Fitting a nanobody to a cupredoxin domain

A proline sits in a short loop between two strands of a cupredoxin domain-containing protein from Sphaerotilaceae. That protein is our target, and our starting nanobody gathers several side chains around the proline's ring. The changes in binding described here, like the structures, come from computation and have not been checked by experiment.

Target sequence: MRRPVSWRRAAALLTLLMAPLGACRAELPGALLVLQNGRISPAQLELPAGQRLKLRLQNKGPGPIEFENLDLRIEKVLAEGGESFVVLAPMRPGRYRFVDEFHPDTGVFDLVIR

Starting nanobody: QVQLVESGGGLVQPGGSLRLSCAASGFTLSGYHIGWFRQDPGKEREFVAALYDNNGIRAYADSVKGRFTISRDNAKNTLYLQMNNPKPEDTAVYYCARANRGGPIVLPSYMDYWGQGTQVTVSS

The two are predicted to dock like this:
């Protein structure tokens, strides 16, 4: 019992940490941004401070996009049909603007942290 | 059975305000992403605003941000859209819709239930 218990407890702890409530991976709080026709939808998200946020990106086209906020050191380039994501650490209250550099006149997304 | 019923539409003057309601039955609003879309005749439905199922995350279309506010009353199982400073361009039929889980809340194709709609007309 000693060898299996010590090995199994260590493995169980790692397994439990790596797969805590499989739902956590599937239900990580997040928002999906659709980039299409030179626009980002939704154009604005508002949420309380102190939360992590996963922004998923889907480029519906036409053409490439570049989702960017240089102050946050975020720059994602996606071809038409491409998908990616960014994970934002909890941020201080404020307005954070992201721009699609291939469509700078229309491709704007605001993240409002309160 | 799931049902969404919009109310509160009507005629409003530019610069005024109007509050739309969406009464939900057959499910609990706080368990789903839910939102508002609008439609002009002959056009596809357009995303307006959505409320996520967690922590009060609210999403807005560019055309309405800063003017419209989405909210809900969990005790009444009712979603609201407060339309401040409406413009003639906001004239449309407004629909309440519930998102199928996992899909983009801005795309009508990812909504699994729709209300019947309520007309909002902003006079010029």
């Amino acid at each position: 019992m000693r060898r299996p218990v010590s090995w199994r407890r260590a493995a169980a702890l790692l397994t439990l940490l790596m797969a805590p409530l499989g739902a956590c991976r599937a239900e990580l709080p997040g928002a999906l941004l659709v980039l299409q026709n030179g626009r980002i939808s939704p154009a604005q998200l508002e949420l309380p401070a102190g939360q992590r946020l996963k922004l998923r990106l889907q480029n519906k086209g036409p053409g490439p996009i570049e989702f960017e906020n240089l102050d946050l050191r975020i720059e994602k380039v996606l071809a038409e049909g491409g998908e990616s994501f960014v994970v934002l650490a909890p941020m201080r209250p404020g307005r954070y603007r992201f721009v699609d550099e291939f469509h700078p006149d229309t491709g704007v997304f605001d993240l409002v942290i309160r | 059975q799931v049902q969404l019923v919009e109310s509160g539409g009507g005629l409003v003057q530019p610069g005024g305000s109007l509050r739309l309601s969406c009464a939900a039955s057959g499910f609990t609003l706080s368990g789903y992403h839910i939102g508002w879309f609008r439609q002009d005749p002959g056009k596809e439905r357009e995303f307006v605003a959505a409320l996520y199922d967690n922590n009060g995350i609210r999403a807005y279309a560019d055309s309405v941000k800063g003017r419209f506010t989405i909210s809900r009353d969990n005790a009444k199982n009712t979603l609201y859209l407060q339309m401040n400073n409406p413009k003639p361009e906001d004239t449309a039929v407004y629909y309440c819709a519930r998102a199928n889980r996992g899909g983009p809340i801005v795309l009508p194709s990812y909504m699994d239930y729709w209300g019947q709609g309520t007309q909002v007309t902003v006079s010029s």

Residues are numbered sequentially along each chain, without antibody-specific numbering. The proline is the target's P42, touched by the nanobody's F47, A59 and V106. The nanobody's R58 and Y60 make backbone hydrogen bonds along the target's A43 to E46 stretch, while its CDR3 loop lies over the target's L32 and V34. Each step makes one or more swaps in the current lead, the best nanobody so far, and is judged against it.

What does N55Y/A59I/G102F/P104Y do to the starting design? Predicted binding is far weaker. Every swap adds bulk, including where the nanobody's A59 meets the target's P42 and its P104 meets the target's L32. N55 had only grazed the target, and G102 had no lasting contact. Crowding is plausible, but the variant has no reliable pose in which to locate it.

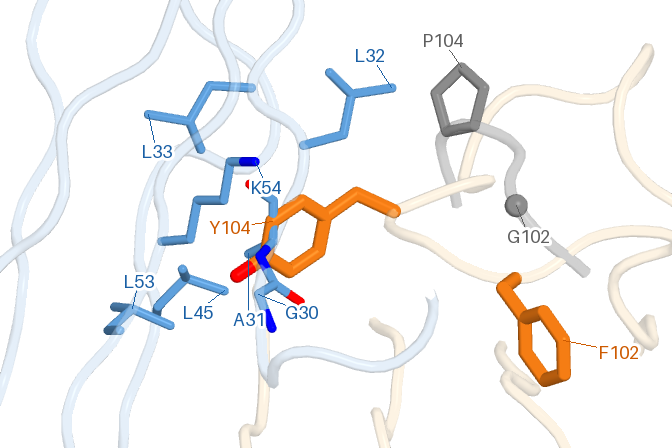
P104Y and G102F laid onto the earlier pose near the target's A31, L32 and L53, with old side chains gray, new ones orange and target residues blue. Here and below, any dashes link polar atoms that lie close in one sampled model; the description keeps to bonds found in a majority of the models.

How does A59V/L107V fare? It is predicted to impair binding severely, and the complex again cannot be placed with confidence. The nanobody's L107 only brushed the target's K60, whereas A59 sat against the target's P42. That space may be too tight for a branched side chain, though neither swap is tested alone.

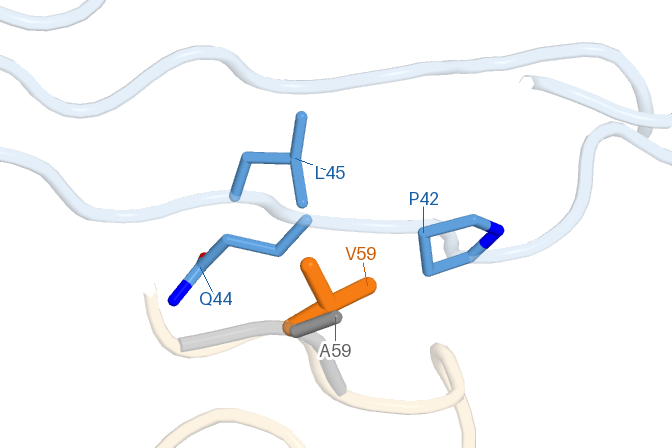
A59V laid onto the earlier pose beside the target's P42, Q44 and L45.

What about N55G on its own? Predicted binding is stronger, and this becomes the current lead. The CDR2 asparagine skimmed the target's P48 and Q51, and the glycine holds no contact, so new contacts do not explain the gain. Glycine allows backbone angles that other residues find costly, which may let the loop settle more comfortably.

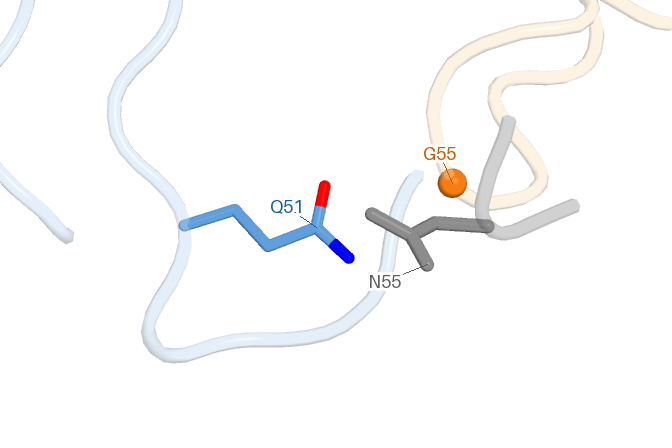
N55G beside the target's Q51.

Where does N54V/P104M take that lead? The pair is predicted to be deleterious. The valine rests on the target's P29, which the asparagine hardly reached. The methionine keeps the proline's contact with the target's L32 but misses V34. With one contact firmer and another gone, the cause is unclear.

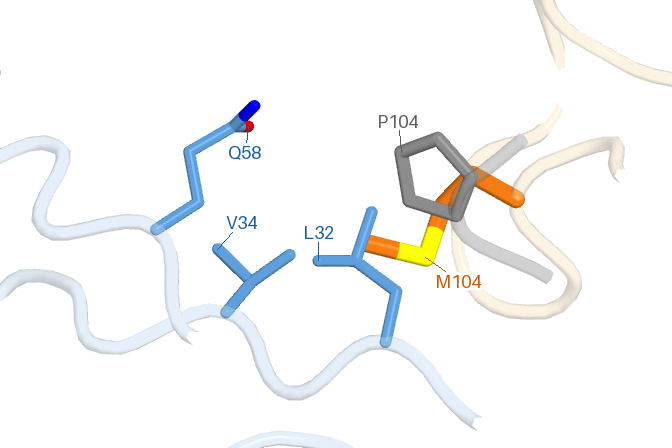
P104M with the target's L32, V34 and Q58.

What comes of the aromatic swaps R58Y/P104F? The variant is much less likely to bind, by the model, and has no dependable pose. The nanobody's R58 had a backbone hydrogen bond and a salt bridge with the target's E46, despite lying near the target's positive R114. Tyrosine cannot supply that charge, and phenylalanine may fit poorly where the compact proline lay on the target's L32 and V34.

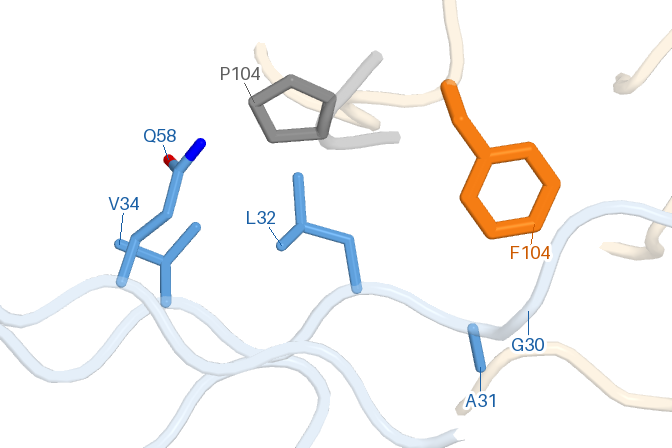
P104F laid onto the earlier pose near the target's L32, V34 and Q58.

How does the target respond to G31D/G102D/G103D/P104M? The set is predicted to improve binding and becomes the current lead. The nanobody's G103 barely reached the target's L32, but D103 forms a salt bridge with the target's R56. M104 makes backbone hydrogen bonds with the target's G30 and L32 and lies against G30 and A31. D102, where glycine held nothing, touches the target's V5 and W7, while D31 stays clear of the target.

Nearby, the nanobody's L107 picks up the target's V34 and its V106 lets go of the target's S41. P104M was also in a losing pair, so its value may depend on the residues around it. The new charge pair is an appealing explanation, but the credit belongs to the whole set.

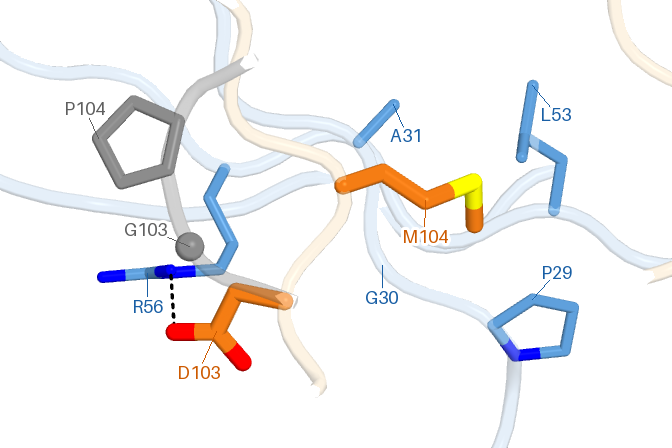
P104M and G103D, with the old binder laid onto the new pose, near the target's G30, A31 and R56.

What is the effect of Y32F/G56P/R58H/D102Q? Predicted binding is weaker. The nanobody's H58 keeps the backbone bond to the target's E46 but lacks the salt bridge, as expected of a shorter, mostly uncharged side chain. Its Q102 loses the target's V5 and W7. Its P56 gains a firmer contact with the target's P48, apparently too little to compensate, and its position 32 stays out of contact.

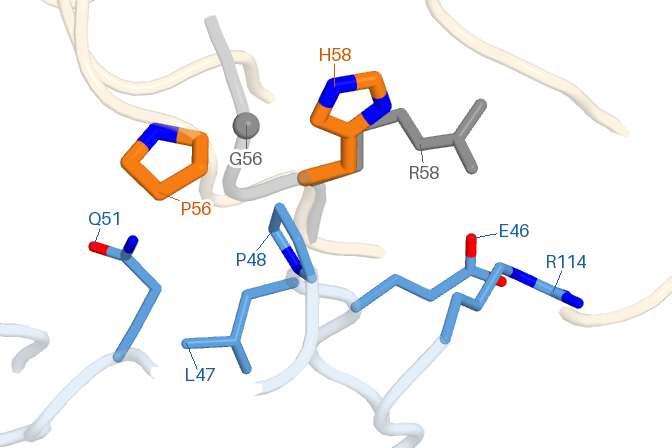
R58H and G56P near the target's E46, P48 and R114.

Does the single swap V106F change anything? It is predicted to impair binding. The valine lightly touched the target's S41 and P42, and the phenylalanine finds no stable contact. The nanobody also loses D103's salt bridge to the target's R56 and L107's packing on the target's V34. The ring seems to unsettle neighboring parts of CDR3, so even a light contact may leave little room to grow.

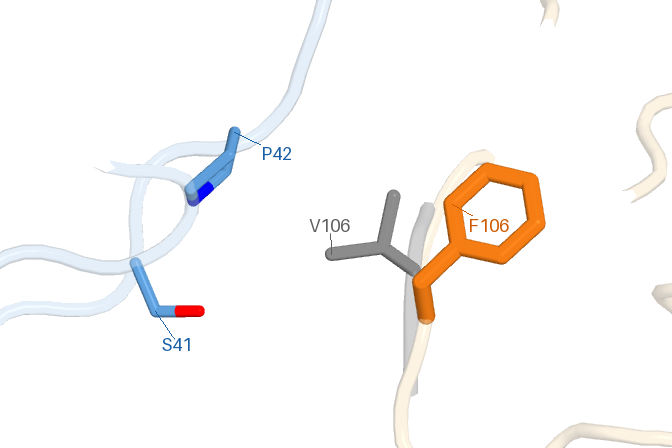
V106F beside the target's S41 and P42.

What happens with Y52H/G56Y/A59N/D103E? Predicted binding falls sharply, and no trustworthy pose emerges. The nanobody's Y52 and G56 had only glancing contacts. Asparagine brings a larger, polar group to the spot facing the target's P42, and glutamate lengthens the acid that paired with the target's R56. Any of these could matter.

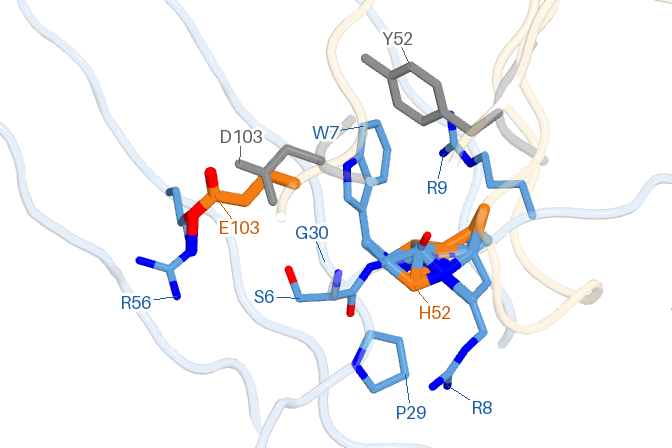
D103E and Y52H with the target's W7, P29, G30 and R56.

How about G56A/R58H/M104L/L107I? These swaps are predicted to be strongly deleterious. The nanobody's H58 again lacks the salt bridge to the target's E46. Its L104 touches the target's L32, but without the backbone bonds or the packing on the target's G30 and A31 that methionine had. A56 still just skims the target, and I107 keeps the target's V34, so positions 58 and 104 are the likelier culprits.

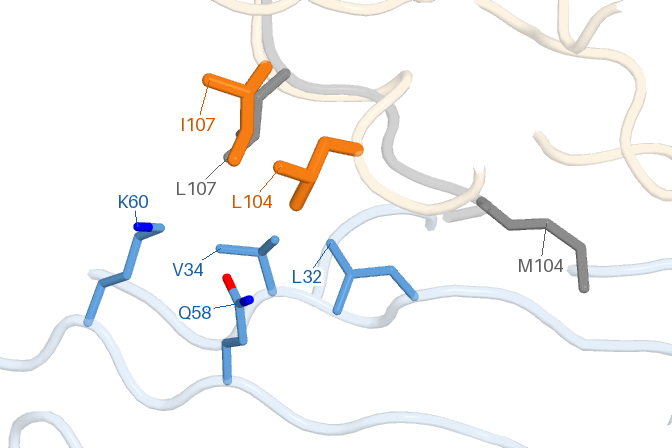
M104L and L107I, with the old binder laid onto the new pose, near the target's L32, V34 and K60.

What does the model make of R58Q/V106L? It finds the variant far less likely to bind and offers no convincing pose. Glutamine removes the charge facing the target's E46, and leucine enlarges the side chain beside the target's S41 and P42. Both echo earlier losses, but their shares cannot be separated.

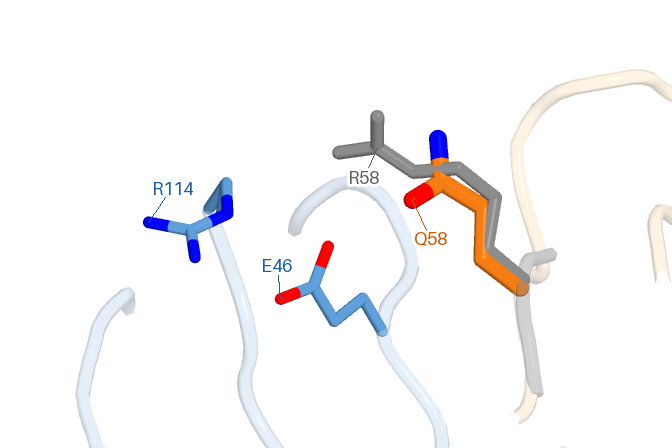
R58Q laid onto the earlier pose beside the target's E46 and R114.

Where does D31N/Y32P/I57T/R58K land? Predicted binding is weaker. The nanobody's K58 is still positive and keeps the backbone bond to the target's E46, yet it forms no salt bridge, suggesting that arginine's reach or shape matters. T57 retains isoleucine's contact with the target's L47 and adds L45. Neither CDR1 position holds a contact before or after, although proline could alter that loop.

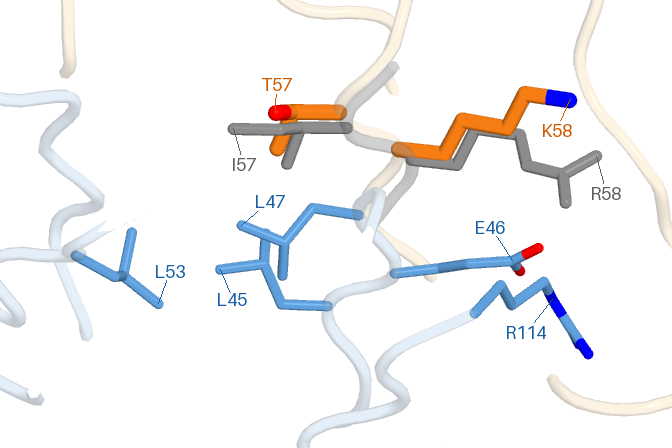
R58K and I57T near the target's L45, E46, L47 and R114.

And Y52F/R58Y/D102S/V106I? Together they are predicted to impair binding greatly, leaving the pose uncertain. The nanobody gives up the arginine paired with the target's E46 and the aspartate touching the target's V5 and W7. Its position 52 loses a hydroxyl and its position 106 grows, both at light contacts. No single cause can be picked out.

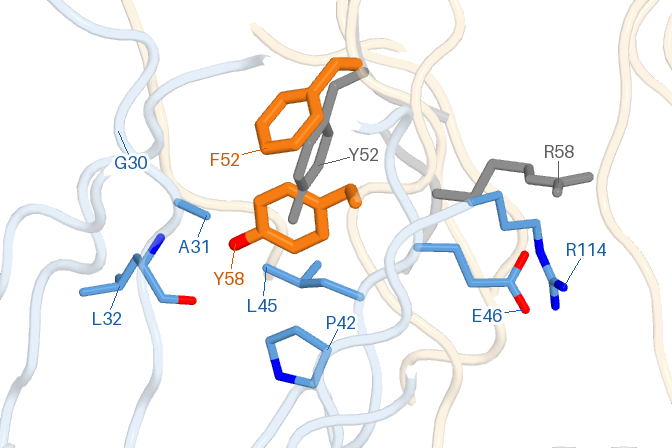
R58Y and Y52F laid onto the earlier pose near the target's A31, P42, E46 and R114.

What follows from R101T/L107E? The pair is predicted to be beneficial and takes over as the current lead. The nanobody's L107 lay on the target's V34, whereas E107 forms a salt bridge with the target's K60. The nanobody's M104 now covers V34 instead, its D103 adds packing on the target's L32, and its V106 regains the target's S41. Its R58 no longer sits close to the target's R114.

Position 101 has no steady contact either way, but dropping its positive charge may help near the target's R56 and K60. A more acidic CDR3 plausibly suits this patch, though the two swaps are not separated.

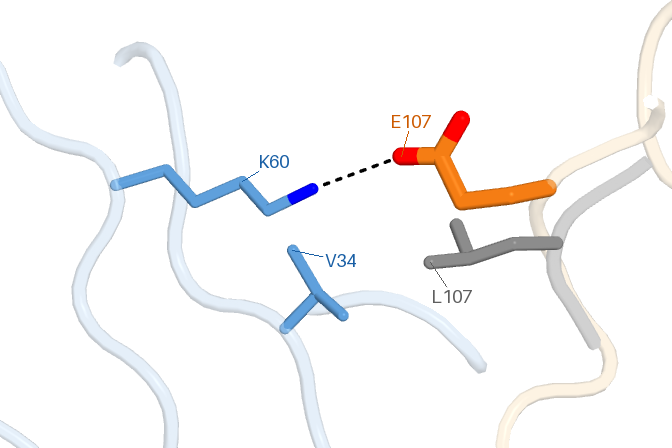
L107E with the target's V34 and K60.

What is the result of Y52F/D103G/M104P/E107G? Predicted binding is much weaker, and the nanobody shifts on the target. The glycines erase the salt bridges to the target's R56 and K60, and position 103 now hardly reaches the target's L32. F52 still meets the target's A31, and P104 still covers the target's L32 and V34. With that packing preserved, the missing acids are the most likely explanation.

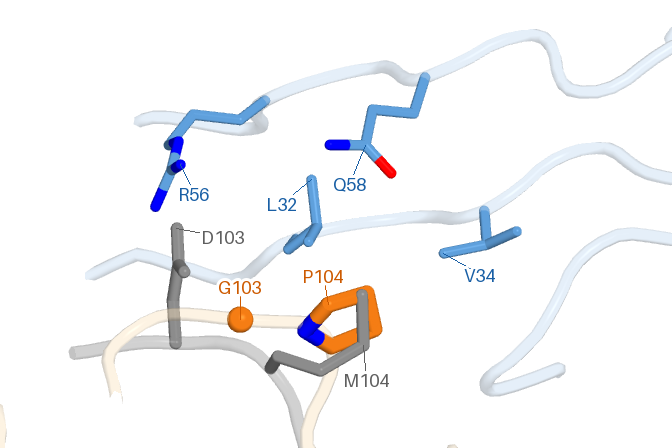
M104P and D103G near the target's L32, V34 and R56.

How does CDR2 take N54M/G56Y/I57M/R58N? The variant is much less likely to bind, by the model. The nanobody's Y56 and M57 turn faint contacts into real packing, the tyrosine on the target's P29 and P48 and the methionine on its L45, L47 and L53. N58 keeps the backbone bond and rests against the target's E46, while M54 loses a slight touch on the target's P29.

The pose moves, however, pulling the nanobody's Y52 off the target's A31 and its D103 and M104 off the target's L32. Extra packing in CDR2 appears to come at the expense of CDR3.

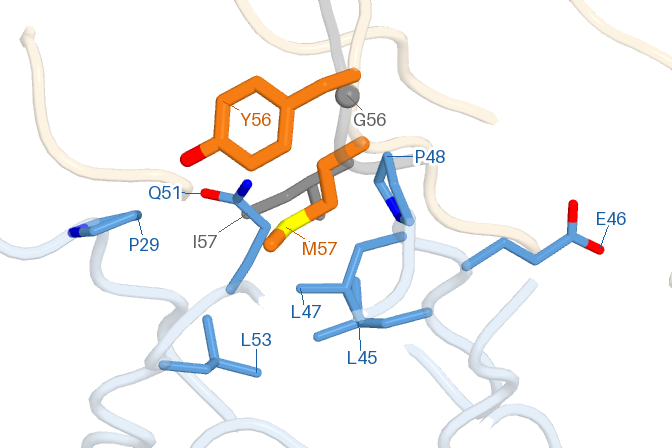
I57M and G56Y near the target's P29, L45, L47, P48 and L53.

The best design overall is the lead that came from R101T/L107E. It carries G31D/N55G/R101T/G102D/G103D/P104M/L107E, its modelled interface is confident, and its predicted binding is far stronger than the starting nanobody's.

Final nanobody: QVQLVESGGGLVQPGGSLRLSCAASGFTLSDYHIGWFRQDPGKEREFVAALYDNGGIRAYADSVKGRFTISRDNAKNTLYLQMNNPKPEDTAVYYCARANTDDMIVEPSYMDYWGQGTQVTVSS

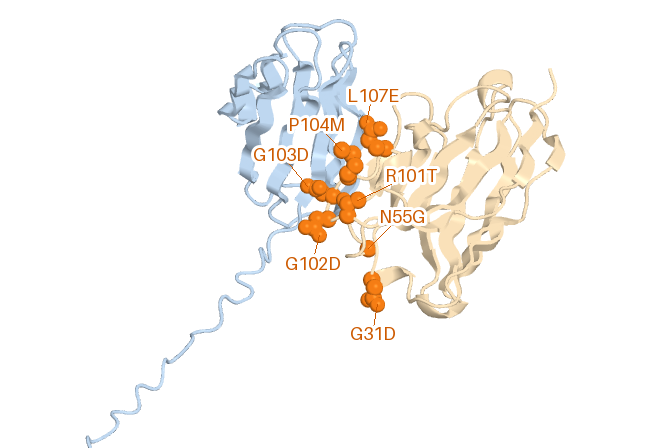
The final complex, with the target pale blue, the nanobody pale orange and side chains that differ from the start as orange spheres.

For this target, the predictions favor a CDR3 with acids flanking a hydrophobic contact. The nanobody's D103 and E107 pair with the target's R56 and K60, and its M104 covers the target's L32 and V34, as proline also can. Around the target's P42 they favor keeping the nanobody's nonpolar F47, A59, I105 and V106. Every variant that enlarges position 59 or 106 fares worse, though only V106F is tested alone.

The predictions also favor preserving the backbone bonds from the nanobody's R58 and Y60 to the target's A43, Q44 and E46. These are supported by the framework's D62 against the target's A43 and its K65 paired with the target's D110, neither of which is varied. Arginine looks safest at position 58, since every variant replacing it loses ground, but those all carry other swaps and its salt bridge is absent from the final model. Elsewhere in CDR2, the model favors Y52 on the target's A31 and glycine at positions 55 and 56. It disfavors designs that strip the CDR3 acids, put aromatic rings at position 104 or 106, or add CDR2 bulk that costs the grip on the target's L32.